Student: The target is the Stage 0 sporulation protein A homolog from Clostridia.

Target sequence: MKARILVIEDEMSINDLLCMNLEIAGYETVGYLDGNEAYEAIIQDHAFQCALVDIMLPGRDGYSLLPKLKQYEIPVIFLTAKGDIASKIKGLKDGAEDYIVKPFEMLEVMVRLEKVLERNGTVQEQIQIGDVIIDTASRTVTKLGMEIYLKPMEYNCLMVFAKNPNKALTRNQILQELWNEEFCGETRTVDAHVGRIRKKLGWQDKIKTIPRIGYRLEVDL

Starting minibinder: MSRSEEYRERLLRVLEREKDEFGDDYEKLREAIRSGDLEAFEEFMSRYEFDAGAFISLFRLLARM

Modelled complex:
Amino acid sequence: MKARILVIEDEMSINDLLCMNLEIAGYETVGYLDGNEAYEAIIQDHAFQCALVDIMLPGRDGYSLLPKLKQYEIPVIFLTAKGDIASKIKGLKDGAEDYIVKPFEMLEVMVRLEKVLERNGTVQEQIQIGDVIIDTASRTVTKLGMEIYLKPMEYNCLMVFAKNPNKALTRNQILQELWNEEFCGETRTVDAHVGRIRKKLGWQDKIKTIPRIGYRLEVDL
Amino acid sequence: MSRSEEYRERLLRVLEREKDEFGDDYEKLREAIRSGDLEAFEEFMSRYEFDAGAFISLFRLLARM
């Protein structure tokens, strides 16, 4: 089932471009050009997993929509032309999940959207990396259609990399993600898990060792 | 009509809606979309700071379809 994204943006061209980019990426979208229209429509249809909302809207502004969206448990990412320093993620957590300053790159929109969906329980059911598919609901990994058994901590380590593609991660960063309740693991344990993942998935060339830093999973995007 | 062709036509409609913003470049941008010339499209579109990223992102996606 595709995640449904609400797009509230009064510039028709920006709204169209956002919706088209999201649709090609695999989302379902519903767009509105006017804050009053969006407000009334949300009452009738509120089955959305996230809303991208321009703050500056005709009718009612984007901030005024926030209470209604929160009532329906729809997380909000604001689009803002201001980009002022007072608008930090923490400063908006009373009302919004995140914000994006215009002009924006679609990659930033996609990354922030994915993070919101992940935090709010709307997860991508499958992650594909080359010939490997990770089914996050069942916690299963297949390579070329054949299931590859990973021990629980090996799977967790794989997911740390899968959630941070093309990003150099230090051994301490990986360790903290693996043992967040009960830290006291050793960094050598990270090396052992990476080695097992490399062997089981044939990923000697996909997970790179970055000298004096740690590891990076390299994927084509 | 294929899905790629549908989105390309939608992109062309958006470009036409913003025709006055592009001035003399409008015809060049339109032709780049029709011919699939991503390099030309990015070159001309990068001159326009607002929204350029969304146009370029979409055309890159379409070029892969």

All structures and binding effects here are computed, not measured.

What does p.Leu58Val/p.Leu61Tyr do to the binder?

Tutor: The modelled interaction is essentially unchanged, so the starting design remains the baseline. In helix 4, Val58 keeps leucine's contact with target Met20 but trades Asn21, including a backbone hydrogen bond, for Ile24. Tyr61 rests on Ile24 as leucine does. Binder Ser57 and Met65 lose their packing against the target.

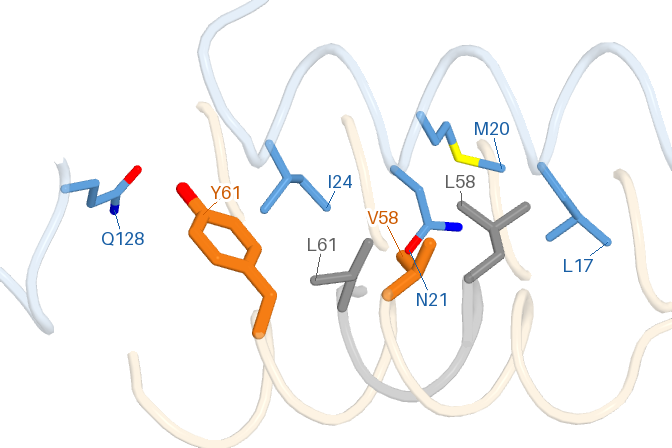
Substitutions p.Leu58Val/p.Leu61Tyr near target Met20, Asn21 and Ile24, with old side chains gray, new ones orange and target residues blue. Here and below, any dashes link polar atoms that lie close in one sampled model; only those that persist from model to model count as bonds in the text.

Student: What about p.Leu11Phe?

Tutor: Predicted binding holds steady, and the baseline stays. Either side chain at this helix 1 position only grazes target Leu17 and Met20. Binder Leu62 gains contact with target Ile24, without evident benefit.

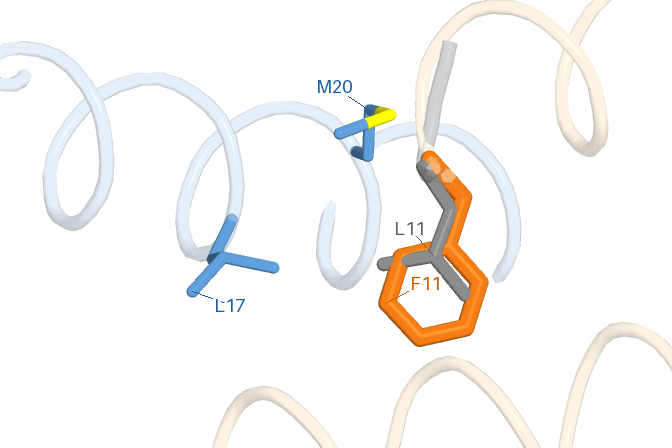
Substitution p.Leu11Phe beside target Leu17 and Met20.

Student: And p.Glu16Ala/p.Ala40Glu?

Tutor: The modelled interaction stays about level, so neither is kept. These positions, in helices 1 and 3, make no lasting target contact before or after, which probably explains why moving a charge matters so little.

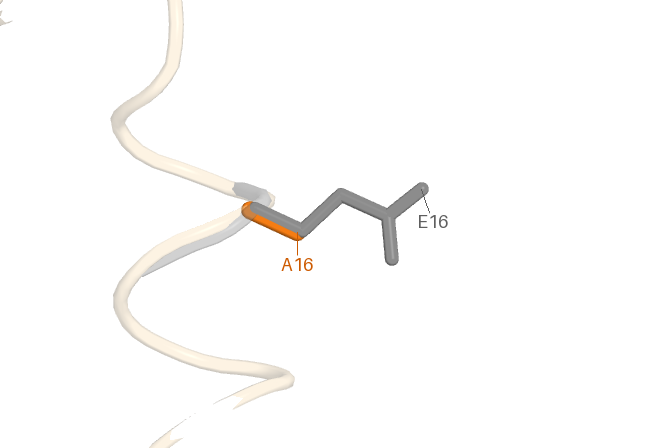
Substitution p.Glu16Ala, with no target residue close enough to show.

Student: How does p.Arg3His/p.Arg10Met fare?

Tutor: It is predicted to impair binding severely and is dropped. In the baseline's helix 1, Arg3 hydrogen-bonds to the backbone of target Glu23, while Arg10 forms a salt bridge with Glu23 and lies against Met20. The mutant has no reliable placement on the target. Losing two long, positive side chains near that glutamate is a plausible cause.

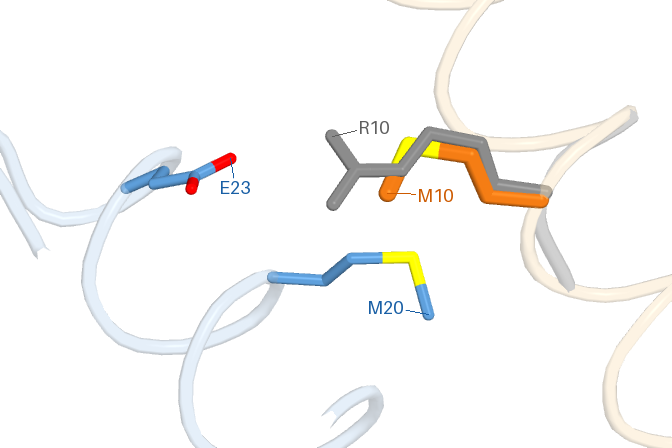
Substitution p.Arg10Met overlaid on the baseline's pose, near target Met20 and Glu23.

Student: What happens with p.Glu18Ala/p.Phe55Met?

Tutor: The modelled interaction gets much weaker, so the baseline stands. Binder Glu18, in helix 1, normally touches and hydrogen-bonds to target Ser13, and Phe55, in helix 4, covers target Leu17. Alanine cannot make that side-chain bond, whereas methionine is still hydrophobic, but the mutant's pose is too uncertain to assign blame.

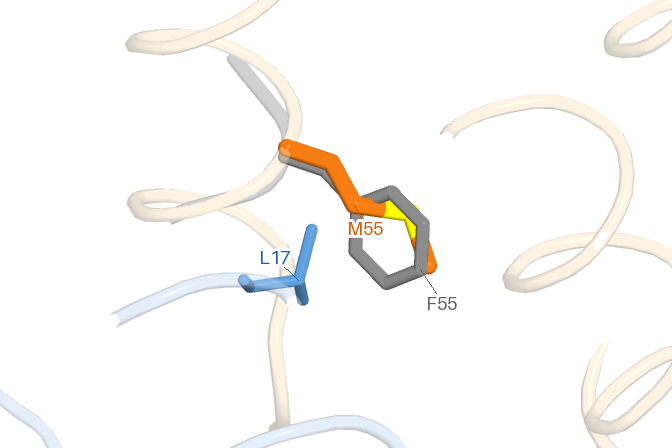
Substitution p.Phe55Met overlaid on the baseline's pose, beside target Leu17.

Student: What does p.Phe50Lys do?

Tutor: It is predicted to boost binding and becomes the baseline. Phenylalanine in this binder loop merely brushes target Pro103, whereas lysine forms a salt bridge with target Glu11. Pairing that negative charge likely explains the gain. Binder Leu62 also picks up target Ile24.

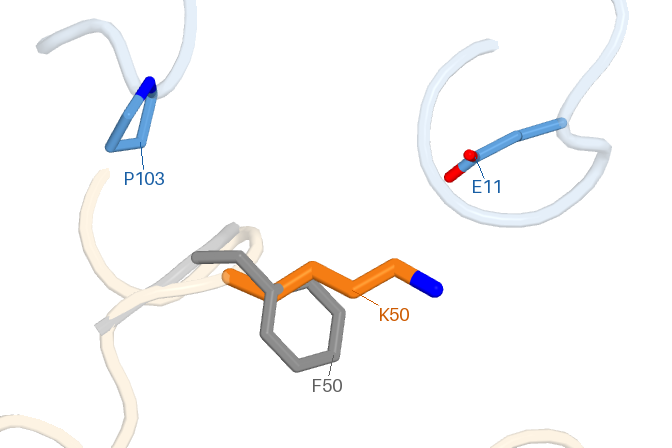
Substitution p.Phe50Lys near target Glu11 and Pro103.

Student: And p.Ala54Gln on that baseline?

Tutor: Predicted binding is about the same, so alanine stays. In helix 4, it sits against target Leu17 and Met106, its backbone hydrogen-bonding to Asn21. Glutamine keeps all this and adds packing and a hydrogen bond to the backbone of target Phe104. The contacts don't explain why this brings no gain.

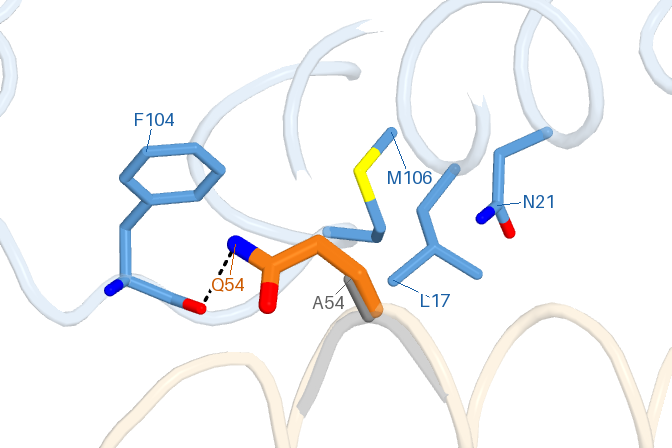
Substitution p.Ala54Gln among target Leu17, Asn21, Phe104 and Met106.

Student: How about p.Arg10Tyr/p.Glu49Ile/p.Gly53Asn?

Tutor: This mutant is predicted to diminish binding sharply and is discarded. No dependable pose emerges. In the baseline, loop residue Glu49 only skims target Pro103, and Gly53, in helix 4, skims Phe104, Glu105 and Met106. Tyrosine cannot reproduce Arg10's salt bridge to target Glu23, an obvious suspect, though asparagine might also crowd the space beside glycine.

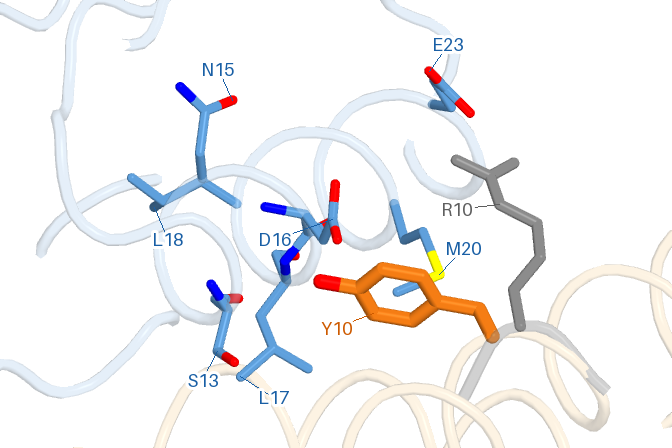
Substitution p.Arg10Tyr overlaid on the baseline's pose, near target Asp16, Leu17, Met20 and Glu23.

Student: What comes of p.Met65Leu?

Tutor: The modelled interaction gets weaker, so methionine is retained. Both residues at the binder's tail touch target Ile24, but binder Ala54 loses target Met106 in the mutant. Perhaps the branched leucine shifts how the binder sits.

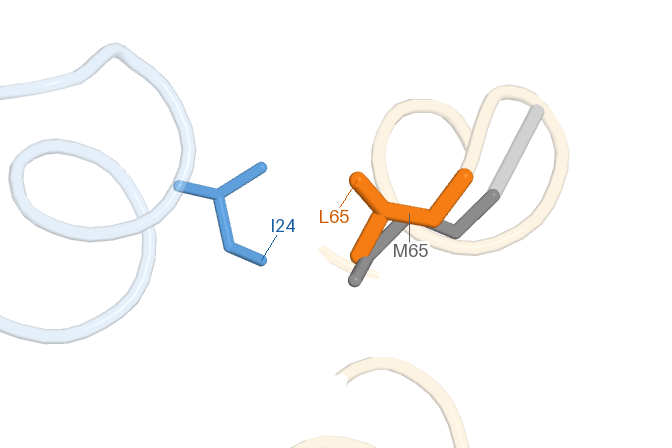
Substitution p.Met65Leu against target Ile24.

Student: And p.Arg3Tyr/p.Arg10Asn/p.Val14Tyr?

Tutor: Predicted binding is heavily impaired, and the baseline stays. The mutant has no trustworthy pose. It removes both arginines that engage target Glu23 and puts a bulky ring where Val14, in helix 1, nestles against target Ser13, Asp16 and Leu17. All three Arg10 replacements accompany large losses, though none occurs alone.

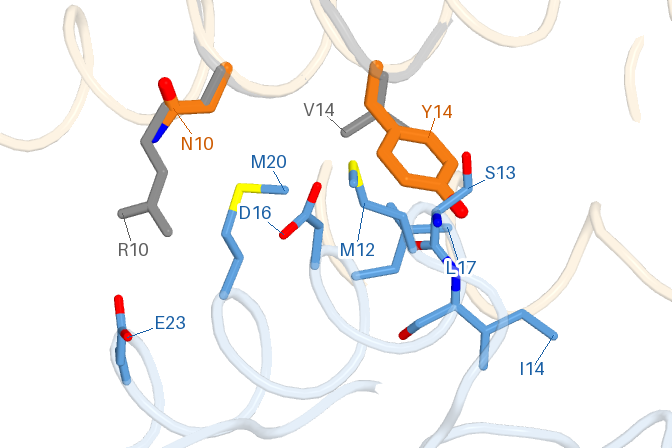
Substitutions p.Val14Tyr/p.Arg10Asn overlaid on the baseline's pose, near target Ser13, Asp16, Leu17, Met20 and Glu23.

Student: What is the effect of p.Leu11Ala/p.Gly53Ala?

Tutor: It is predicted to diminish binding and is set aside. Ala11 loses leucine's faint contact with target Leu17, while Ala53 presses on target Glu105, which glycine only brushes. Binder Asp51 loses target Ile14, and Leu58 stops packing against target Asn21. Either a cavity at 11 or crowding at 53 could be responsible.

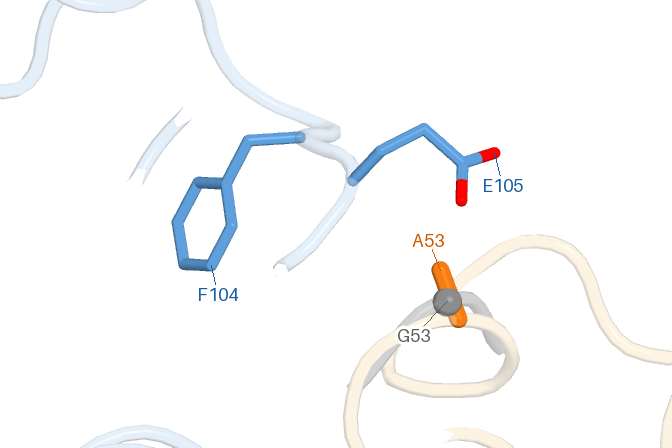
Substitution p.Gly53Ala beside target Phe104 and Glu105.

Student: What about p.Leu11Phe/p.Lys28Val/p.Asp51Tyr?

Tutor: The modelled interaction gets stronger, and all three enter the baseline. In helix 4, Tyr51 keeps aspartate's contact with target Ile14 without placing a negative charge near target Glu11. That relief is the likeliest explanation, though unproven: Phe11 only grazes target Met20 and makes little difference alone, and position 28, in helix 2, has no stable target contact either way. Binder Leu58's packing on target Asn21 is lost.

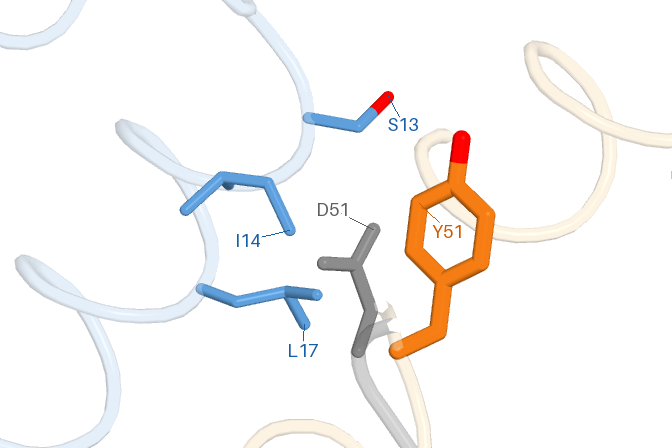
Substitution p.Asp51Tyr near target Ser13, Ile14 and Leu17.

Student: How does p.Arg3Pro/p.Glu49Asp/p.Leu62Glu turn out?

Tutor: It is predicted to impair binding, so none is kept. Arg3 lies near the like-charged target Lys2 in this baseline, and proline makes no persistent contact. The shorter Asp49 loosens glutamate's packing on target Pro103, and Glu62, in helix 4, largely gives up leucine's contact with target Ile24, a hydrophobic residue ill suited to a charge. Binder Tyr7 also loses its hydrogen bond to target Glu23, although Leu58 regains target Asn21. Any of these losses could contribute.

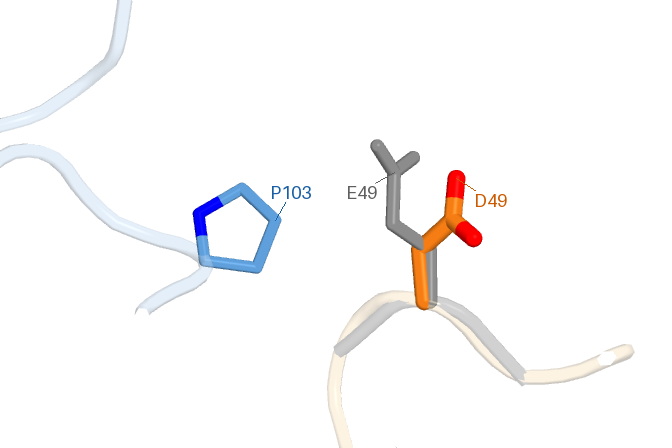
Substitution p.Glu49Asp beside target Pro103.

Student: What does p.Ala54Gln do with Tyr51 present?

Tutor: Again, the modelled interaction hardly changes, and alanine stays. Glutamine keeps alanine's contacts and reaches target Ile14 and Phe104, this time without the hydrogen bond to Phe104. The site seems to accommodate a longer side chain without rewarding it.

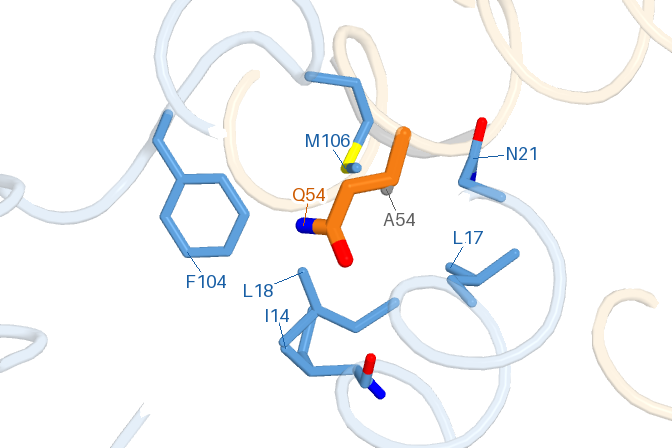
Substitution p.Ala54Gln among target Ile14, Leu17, Asn21, Phe104 and Met106.

Student: And p.Phe55Met/p.Ser57Asn?

Tutor: This pair is predicted to improve binding and joins the baseline. In helix 4, Met55 covers target Leu17 as phenylalanine does, and Asn57, like serine, hydrogen-bonds to target Asn21 and touches Met106. The unchanged partners don't explain the gain. Met55's acceptability here does suggest that p.Glu18Ala drives the earlier loss, although the background differs.

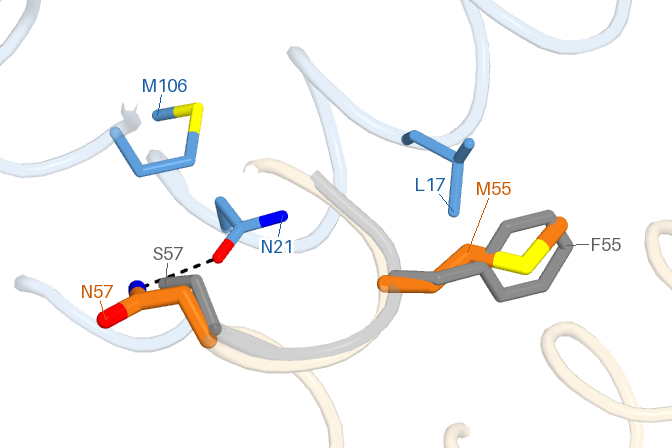
Substitutions p.Ser57Asn/p.Phe55Met near target Leu17, Asn21 and Met106.

Student: Which design is best overall?

Tutor: That latest mutant, which carries p.Leu11Phe/p.Lys28Val/p.Phe50Lys/p.Asp51Tyr/p.Phe55Met/p.Ser57Asn. It has a confidently modelled interface and is predicted to bind far better than the starting design.

Final sequence: MSRSEEYRERFLRVLEREKDEFGDDYEVLREAIRSGDLEAFEEFMSRYEKYAGAMINLFRLLARM

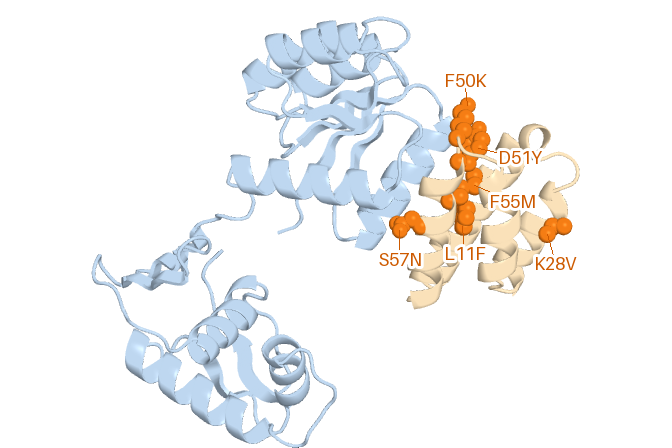
The final complex, with the target pale blue, the binder pale orange and side chains that differ from the start as orange spheres.

Student: What does this target want from a binder?

Tutor: The predictions favor hydrophobic cover for target Ile14, Leu17, Met20, Ile24 and Met106, with polar partners around it. Binder helix 1 supplies Arg3, Tyr7 and Arg10 for target Glu23, compact Val14 against Leu17, Arg17 for Asp16, and Glu18 for Ser13. Near target Glu11, a positive residue at binder position 50 has the clearest support, alongside an uncharged one at 51, such as tyrosine.

In helix 4, the predictions favor Ala54 and Met55 over target Leu17, a hydrogen-bonding residue such as Asn57 for Asn21, and Leu58 against Met20. Leu61, Leu62 and the tail's Met65 cover target Ile24.

They argue against leucine at binder position 65. Less certainly, since these substitutions come in combinations, they argue against replacing Arg10 or Glu18, enlarging Val14 or Gly53, shrinking position 11, and placing a negative charge beside target Glu11 or Ile24.